# Substitutions in a minibinder against a gastropod protein

The target was sodium/calcium exchanger regulatory protein 1-like, from Gastropoda.

Target sequence: MALEEIKKKFGGKWKLDRSENFEDFLKEVGANVVMRKLAATSSPEMTISVEGDVIKIVIKSLVMTREENIKLGEEYESEMRGVKLSNVMVYEDGKLKIKSDPITSGYKAQQLDRDVVDGELVQVIKCGDVVCTRIFKKIE

Starting binder: LLRVFISFFVDDPTPEQIKKFRPAFDAALDLYKEEIGGKGDPYNEEAFEKFLRRLFKKSGLNIFYYILFQ

Computed backbone of the complex, before any changes:
């Protein structure tokens, strides 16, 4: 039921179209100018699929490809170059919501929400008091 | 120096990828030139690589990775 809705609503290949408050968000979370320039030119693609009870998210960007295989409500770890996070994804109010808590000291908890509004994937990232919106268009 | 910079991310970049790395490379080069303050060889690849390792370890690559790929 929820997984079928998720597959229908979020499934497919998505390309970053535009961002709101992204550079200021990166600055507030501690990214230096070099990192902000890389982020600005990266333009990731995101592929979302559902296989059984697993939500698969593949993100391909200028600098790497990342794959996550996620079961709703189950804690999963992610690690990126020495930063470890503990994550849980839930499906609420038609949105995929991920709460991420740092295992590695010195980083803040993050909330990442994904919705599809008028055929566009809207990703909202919150960290502390800063919020960023990234909007993806379907490219199939 | 551009290839040293890009080698942190991609082993065999396409021409399109190289073009996309230019703004970040220019920013990194500006920071490197500020650090050496006009002293020493601004084209020393080994010194530039050590500078980049410090830059990426110290301040943002890990957060950048996480945010970029979500």
């Amino acid at each position: 039921m929820a997984l079928e809705e998720i597959k229908k609503k979020f499934g497919g290949k998505w390309k970053l179209d535009r961002s709101e408050n992204f550079e200021d968000f990166l600055k507030e979370v501690g990214a230096n100018v070099v990192m902000r320039k890389l982020a600005a030119t990266s333009s990731p693609e995101m592929t979302i699929s559902v296989e059984g009870d697993v939500i698969k998210i593949v993100i391909k960007s200028l600098v790497m490809t990342r794959e996550e295989n996620i079961k709703l409500g189950e804690e999963y770890e992610s690690e990126m170059r020495g930063v470890k996070l503990s994550n849980v994804m839930v499906y609420e109010d038609g949105k995929l919501k991920i709460k991420s808590d740092p295992i590695t000291s010195g980083y803040k908890a993050q909330q990442l929400d994904r919705d599809v509004v008028d055929g566009e994937l809207v990703q909202v990232i919150k960290c502390g008091d800063v919020v960023c919106t990234r909007i993806f268009k379907k490219i199939e | 120096l551009l290839r040293v910079f890009i080698s942190f991310f991609v082993d065999d970049p396409t021409p399109e990828q190289i073009k996309k790395f230019r703004p970040a490379f220019d920013a990194a080069l500006d920071l490197y030139k500020e650090e050496i303050g006009g002293k020493g060889d601004p084209y020393n690849e080994e010194a530039f690589e050590k500078f980049l390792r410090r830059l990426f370890k110290k301040s943002g690559l890990n957060i950048f990775y996480y945010i970029l790929f979500q």

All structures and outcomes described here were computational predictions, not measurements.

## Step 1

The binder was altered by Ala24→Gly, Gly60→Ala, Tyr65→Glu and Tyr66→Arg. Its predicted grip was essentially unchanged, so the starting design remained the template for further substitutions. Glu65 replaced a hydrogen bond to target Arg81 with a salt bridge, and binder Arg66 hydrogen-bonded to target Ser100. Gly24, however, only grazed target Lys37 and Leu38, so gains and losses may have cancelled.

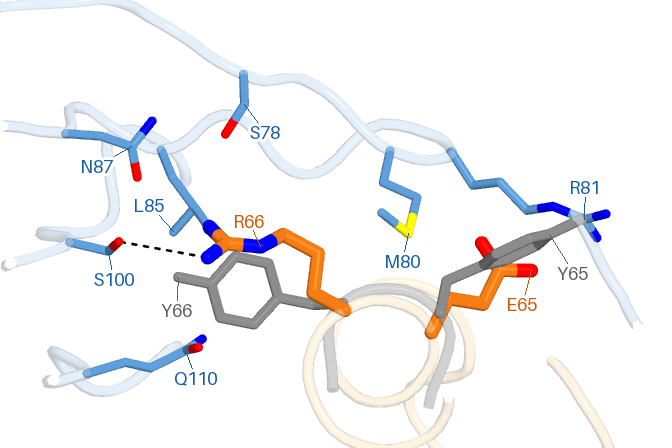
Tyr66→Arg and Tyr65→Glu (old side chains gray, new orange) with target Met80, Arg81 and Ser100 (blue). Throughout, dashed lines are the polar contacts of just the one model drawn; a bond that most other predictions lack is treated as absent in the text.

## Step 2

With Ala28→Thr, Leu31→Ala, Leu55→Ile and Gln70→Phe, the binder was predicted to bind far less readily. Phe70 still lay against target Leu112, but the binder shifted, and neither Ala31 nor Ala27 reached target Val33. Weaker hydrophobic packing on this target helix may have contributed.

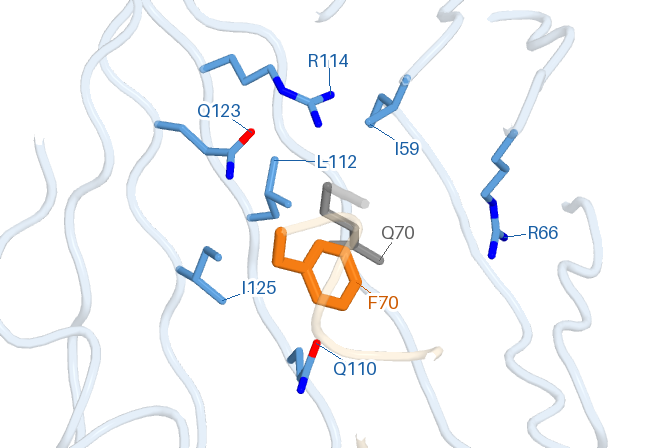
Gln70→Phe with target Leu112 and Gln123.

## Step 3

The Ala28→Met, Tyr65→Glu variant was dropped, its modelled binding being far worse. Glu65 made no salt bridge this time, touching only target Met80. Met28 stayed on target Val34, while binder Ala27 lost target Val33. Since Glu65 had been tolerated in step 1, the bulkier residue at 28 was the likelier cause.

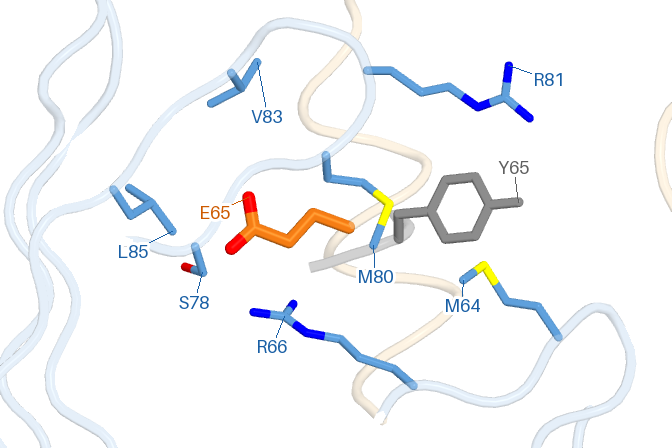
Tyr65→Glu with target Met80 and Arg81.

## Step 4

The variant carrying Phe9→Ile, Phe21→Gln, Leu31→Phe and Tyr65→Arg was compared with the template, and its computed binding was far worse. It could not be placed reliably on the target. Both original phenylalanines had covered target Leu38 and Val63, suggesting that a hydrophobic anchor had been removed.

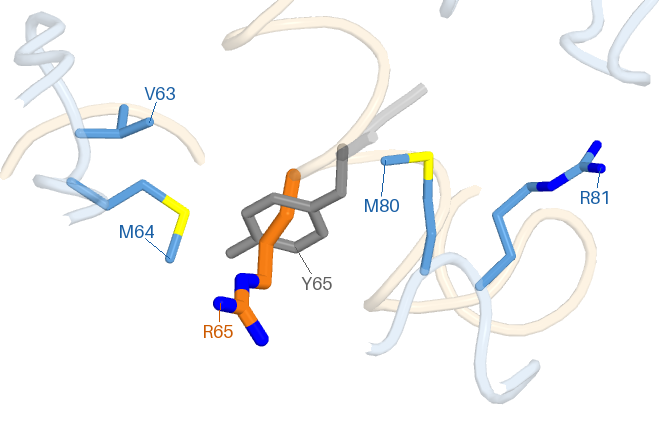
Tyr65→Arg with target Met80 and Arg81.

## Step 5

For Leu31→Arg, Leu55→Val, Tyr65→Leu and Gln70→His, the prediction was far worse binding. His70 added a hydrogen bond to target Glu68, and binder residues 31 and 55 kept their partners. Leu65, however, left target Met80 and Arg81 for Val63, and its nonpolar side chain could not replace the tyrosine's hydrogen bond.

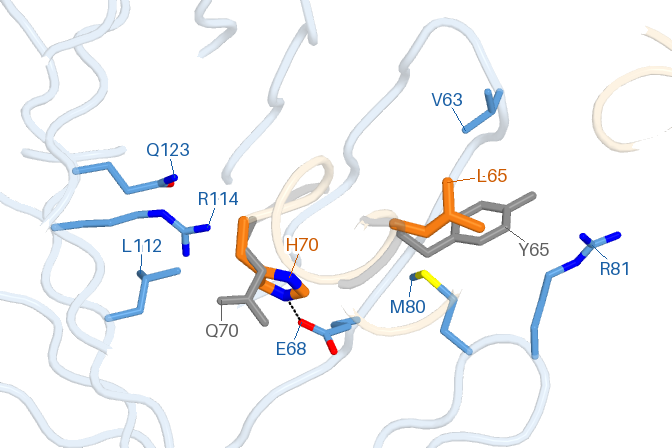
Gln70→His and Tyr65→Leu with target Val63, Glu68 and Arg81.

## Step 6

The binder received Lys20→His and Phe21→Lys, which greatly loosened its predicted grip. No dependable binding arrangement emerged. In the template, both residues had rested on target Leu62, and Phe21 also on Leu38 and Val63, a nonpolar patch probably ill suited to a charge at binder position 21.

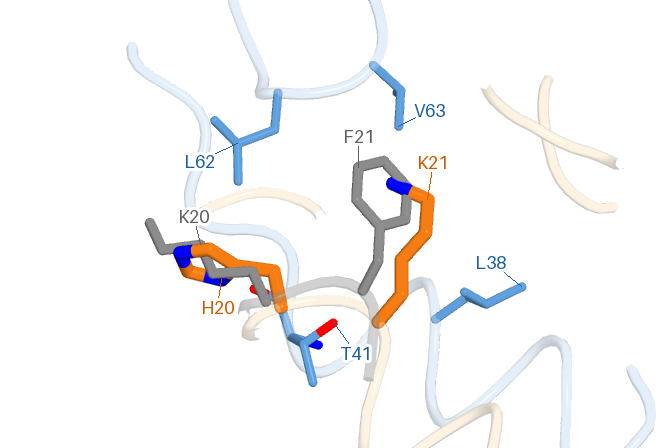
Lys20→His and Phe21→Lys with target Leu38, Thr41, Leu62 and Val63.

## Step 7

Bearing Lys20→Tyr and Ala24→Lys, the binder was expected to bind much less readily. Tyr20 hydrogen-bonded to the backbone of target Leu38, and Lys24 to target Thr41. Yet the binder moved, its Phe9 losing target Val63 and its Phe21 losing target Leu62. The larger side chains apparently added polar contacts at the expense of existing packing.

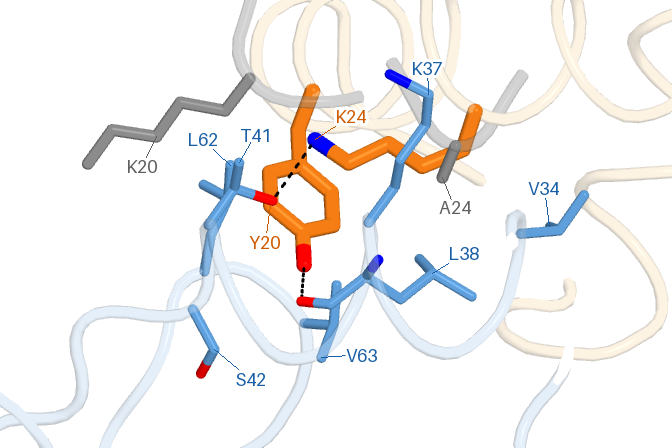
Lys20→Tyr and Ala24→Lys with target Leu38, Thr41 and Leu62.

## Step 8

The Phe5→Tyr, Phe21→Tyr, Ala24→Trp and Ala27→Ile variant was discarded, with far poorer predicted binding. Its position on the target was uncertain. Ala24 had sat against target Lys37 and Leu38, where tryptophan may not have fitted, although any of the substitutions could have contributed.

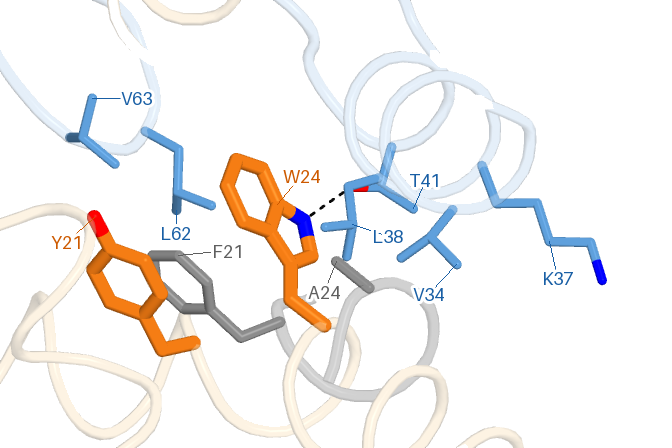
Ala24→Trp and Phe21→Tyr with target Lys37, Leu38 and Leu62.

## Step 9

Set against the template, the Ala27→Leu, Lys58→Pro variant was predicted to bind better, and it became the new template. Leu27 kept target Val33 and Val34 and also reached Lys37, plausibly covering that helix more fully. Binder position 58 had no consistent contact before or after, but an effect of proline on the binder's shape could not be excluded.

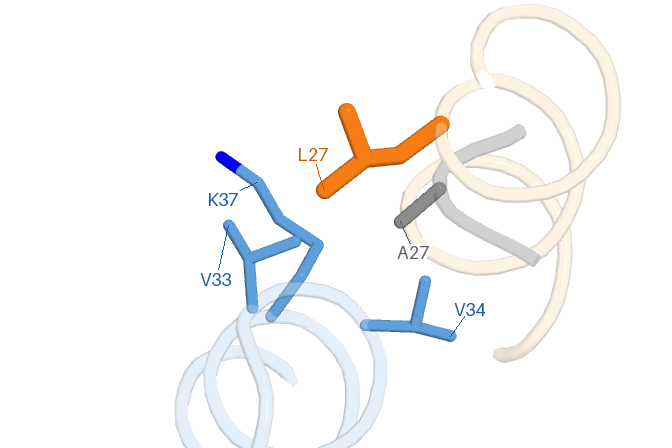
Ala27→Leu with target Val33, Val34 and Lys37.

## Step 10

For Ser59→Lys, Asn62→Ala, Tyr66→Phe and Phe69→Met, the computed verdict was better binding, and all were carried forward. Phe66 retained target Met80 and Leu85 and added neighbours including Val83 and Tyr107, a largely nonpolar setting that may have suited a ring without a hydroxyl. Flexible Met69 reached target Ile59, Met64 and Arg66. Ala62 gave up a hydrogen bond to the backbone of target Arg81.

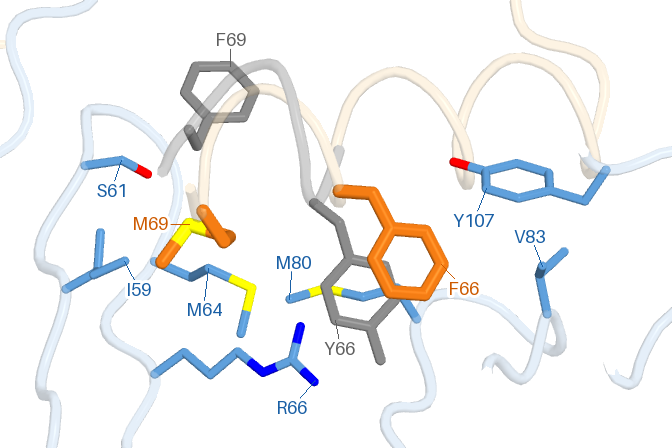
Phe69→Met and Tyr66→Phe with target Ile59, Met80, Val83 and Tyr107.

## Step 11

The binder was changed by Ala24→Phe, Leu61→Ile, Phe64→Tyr and Leu68→Gln, and its modelled hold weakened sharply. It docked differently: residue 64 left target Met35, Leu38 and Ala39 for the region around Tyr107, while Gln68 traded packing on target Ala39 and Val63 for a hydrogen bond to target Arg66. The rearrangement obscured each substitution's share.

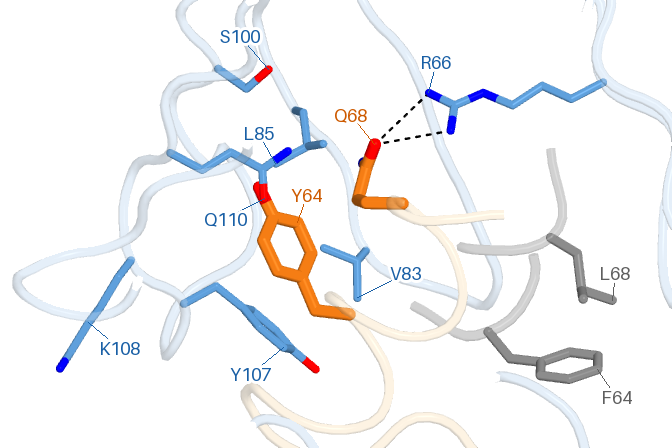
Phe64→Tyr and Leu68→Gln with target Arg66, Leu85 and Tyr107, the old binder overlaid on the new pose.

## Step 12

With Lys50→Asp, Tyr65→Glu, Ile67→Ala and Met69→Thr, the binder was predicted to bind more readily and became the template. Glu65 formed a salt bridge with target Arg81, and Thr69 a hydrogen bond with target Arg66. These pairings may have outweighed the packing that Ile67 had provided on target Phe22, Leu26 and Val29. Binder position 50 made no lasting contact.

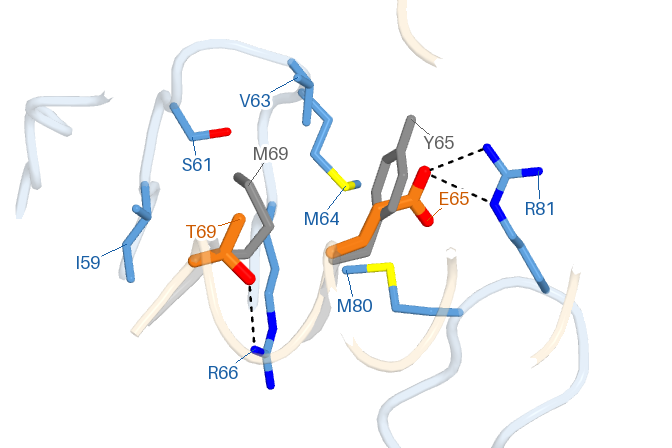
Met69→Thr and Tyr65→Glu with target Met64, Arg66 and Arg81.

## Step 13

The Leu27→Asp, Phe66→Pro variant was rejected for far worse computed binding. Asp27 gained a salt bridge to target Lys37 but lost Val33 and Val34. Pro66 surrendered nearly all the ring's contacts, including target Met80, Leu85 and Tyr107; lacking an amide hydrogen, it may also have distorted the binder's last helix.

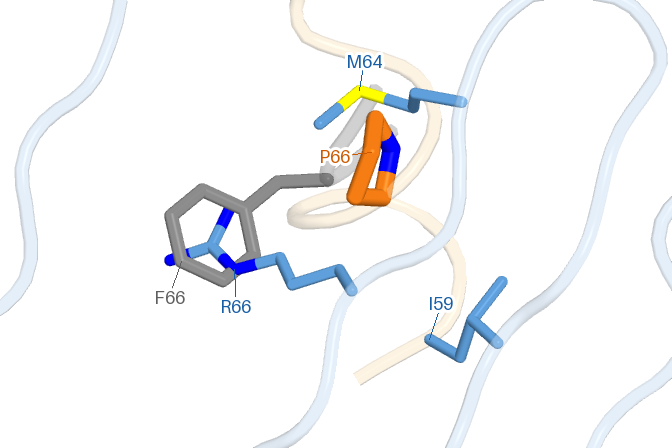
Phe66→Pro with target Ile59, Met64 and Arg66, the old binder overlaid on the new pose.

## Step 14

The Val4→Ile, Gly60→Asp variant was assessed, and its predicted binding was about equivalent to that of the template, which was retained. Asp60 rested on target Met35, which glycine had merely brushed, without evident benefit. Binder position 4 stayed outside the interface.

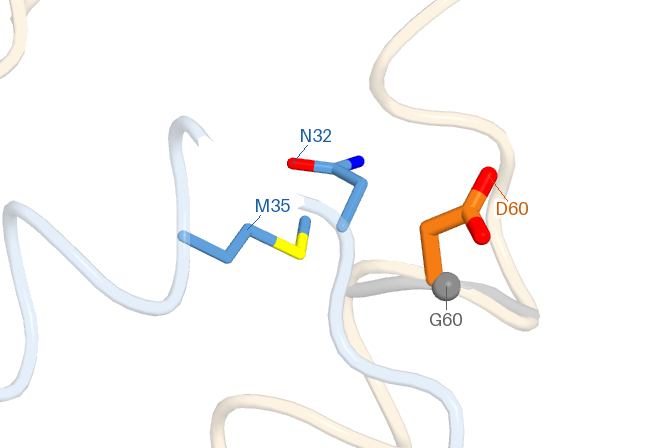
Gly60→Asp with target Asn32 and Met35.

## Step 15

Gln17→Phe with Leu68→Tyr drew a prediction of much worse binding. Tyr68 gained hydrogen bonds to target Thr41 and Ser42, but Phe17 could not keep glutamine's bond to the backbone of target Leu62. Binder Phe9 and Phe21 also lost contacts, as in step 7, suggesting that the new rings disturbed their neighbours.

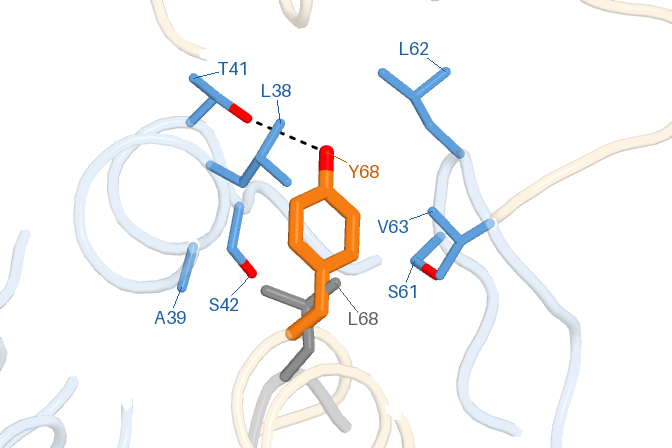
Leu68→Tyr with target Ala39, Thr41 and Ser42.

## Step 16

The binder was altered by Phe21→Trp, Leu27→Val, Leu61→Val and Glu65→Met, leaving its predicted grip far looser. Val27 no longer reached target Val33, Val61 scarcely met target Met35 and Arg81, and Met65 forfeited the salt bridge. Trp21 lost target Leu62 and may have displaced binder Phe9, which came away from target Leu38 and Val63.

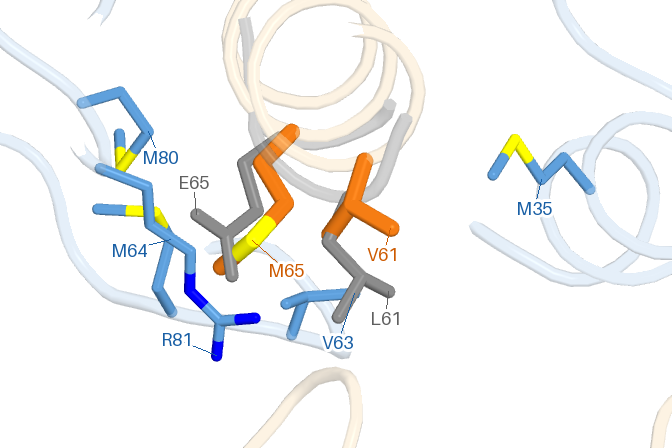
Glu65→Met and Leu61→Val with target Met35, Met80 and Arg81.

## Step 17

Carrying Pro58→Phe, Phe64→Gln, Glu65→Ile and Ala67→Ser, the binder was expected to bind far less readily. It shifted, with Gln64 leaving the patch around target Met35 and Leu38 to hydrogen-bond with target Lys108 and Gln110, and Ile65 leaving target Arg81. Reversing the polar and nonpolar character of these adjacent positions may have reoriented the helix.

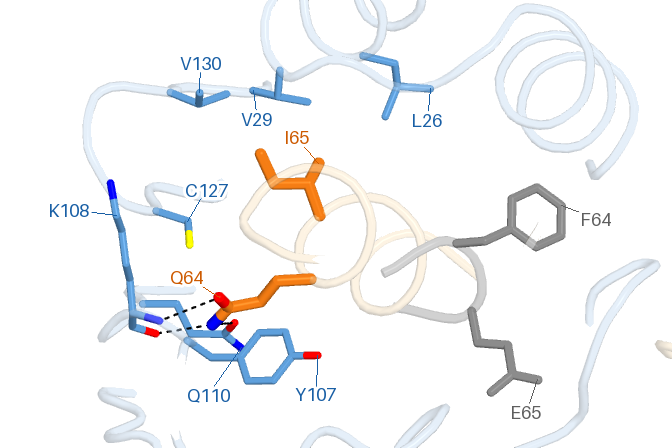
Phe64→Gln and Glu65→Ile with target Val29, Lys108 and Gln110, the old binder overlaid on the new pose.

## Step 18

The Val4→Ile, Asn44→Asp variant brought no clear predicted gain or loss and was not adopted. In keeping with this, neither position consistently touched the target before or after substitution.

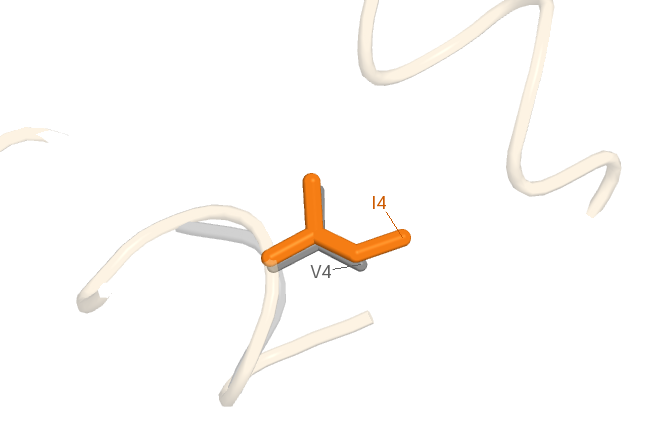
Val4→Ile, with no target residue near enough to be drawn.

## Step 19

For Lys20→Asp, Leu31→Lys, Ile63→Leu and Ala67→Leu, the modelled result was far worse binding. Leu67 settled against target Phe25 and Val29, but Leu63 lost target Val29 and Gly106, and Asp20 no longer packed against target Thr41. Binder Val10 and Phe64 also lost target Val63, so the added packing apparently failed to offset scattered losses.

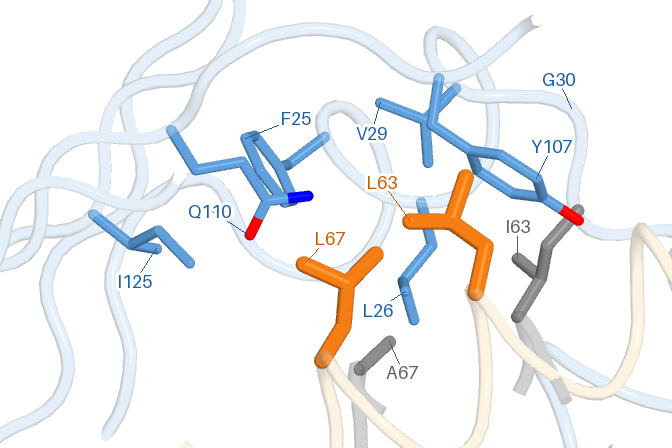
Ile63→Leu and Ala67→Leu with target Phe25, Val29 and Tyr107.

## The final design and the target's preferences

The best design arose in step 12, incorporated steps 9 and 10, and was predicted to bind far better than the starting binder.

Final binder: LLRVFISFFVDDPTPEQIKKFRPAFDLALDLYKEEIGGKGDPYNEEAFEDFLRRLFKPKGLAIFEFALTQ

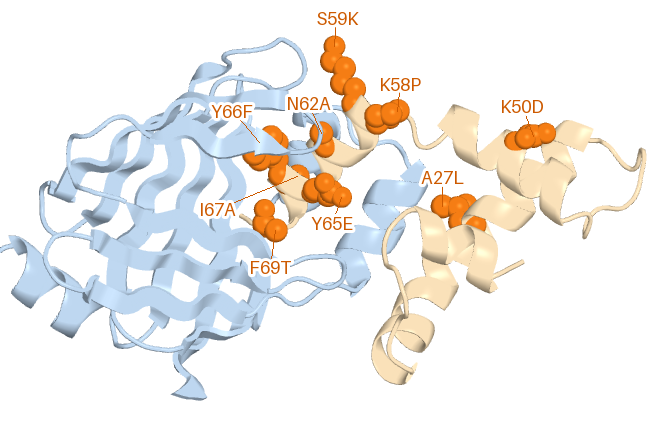
The final complex, with the target pale blue, the binder pale orange and side chains differing from the start as orange spheres.

Because substitutions always came in groups, preferences at single positions remained inferences. The predictions favored a mainly hydrophobic interface carried by the binder's second and fourth helices. In the second, Phe21 joined the loop residue Phe9 on target Leu38 and Val63, Leu27 covered target Val33, Val34 and Lys37, and positions 24 and 28 stayed small. Binder Gln17 and Lys20 supplied hydrogen bonds to target Leu62 and Thr41.

In the fourth helix, the predictions favored phenylalanine at 64, facing target Met35 and Leu38, and at 66, facing target Met80, Val83 and Leu85, with aliphatic side chains at binder positions 61, 63 and 68. Polar residues suited the target's arginines: binder Thr69 paired with Arg66 and binder Glu65 with Arg81, although Glu65 accompanied a gain in only one combination.

The predictions disfavored combinations that enlarged binder residue 24 or 28, replaced Phe21, Phe64 or Leu68, or put aspartate at 27 and proline at 66. New hydrogen bonds generally did not compensate when the binder lost its seating on the target's hydrophobic patches.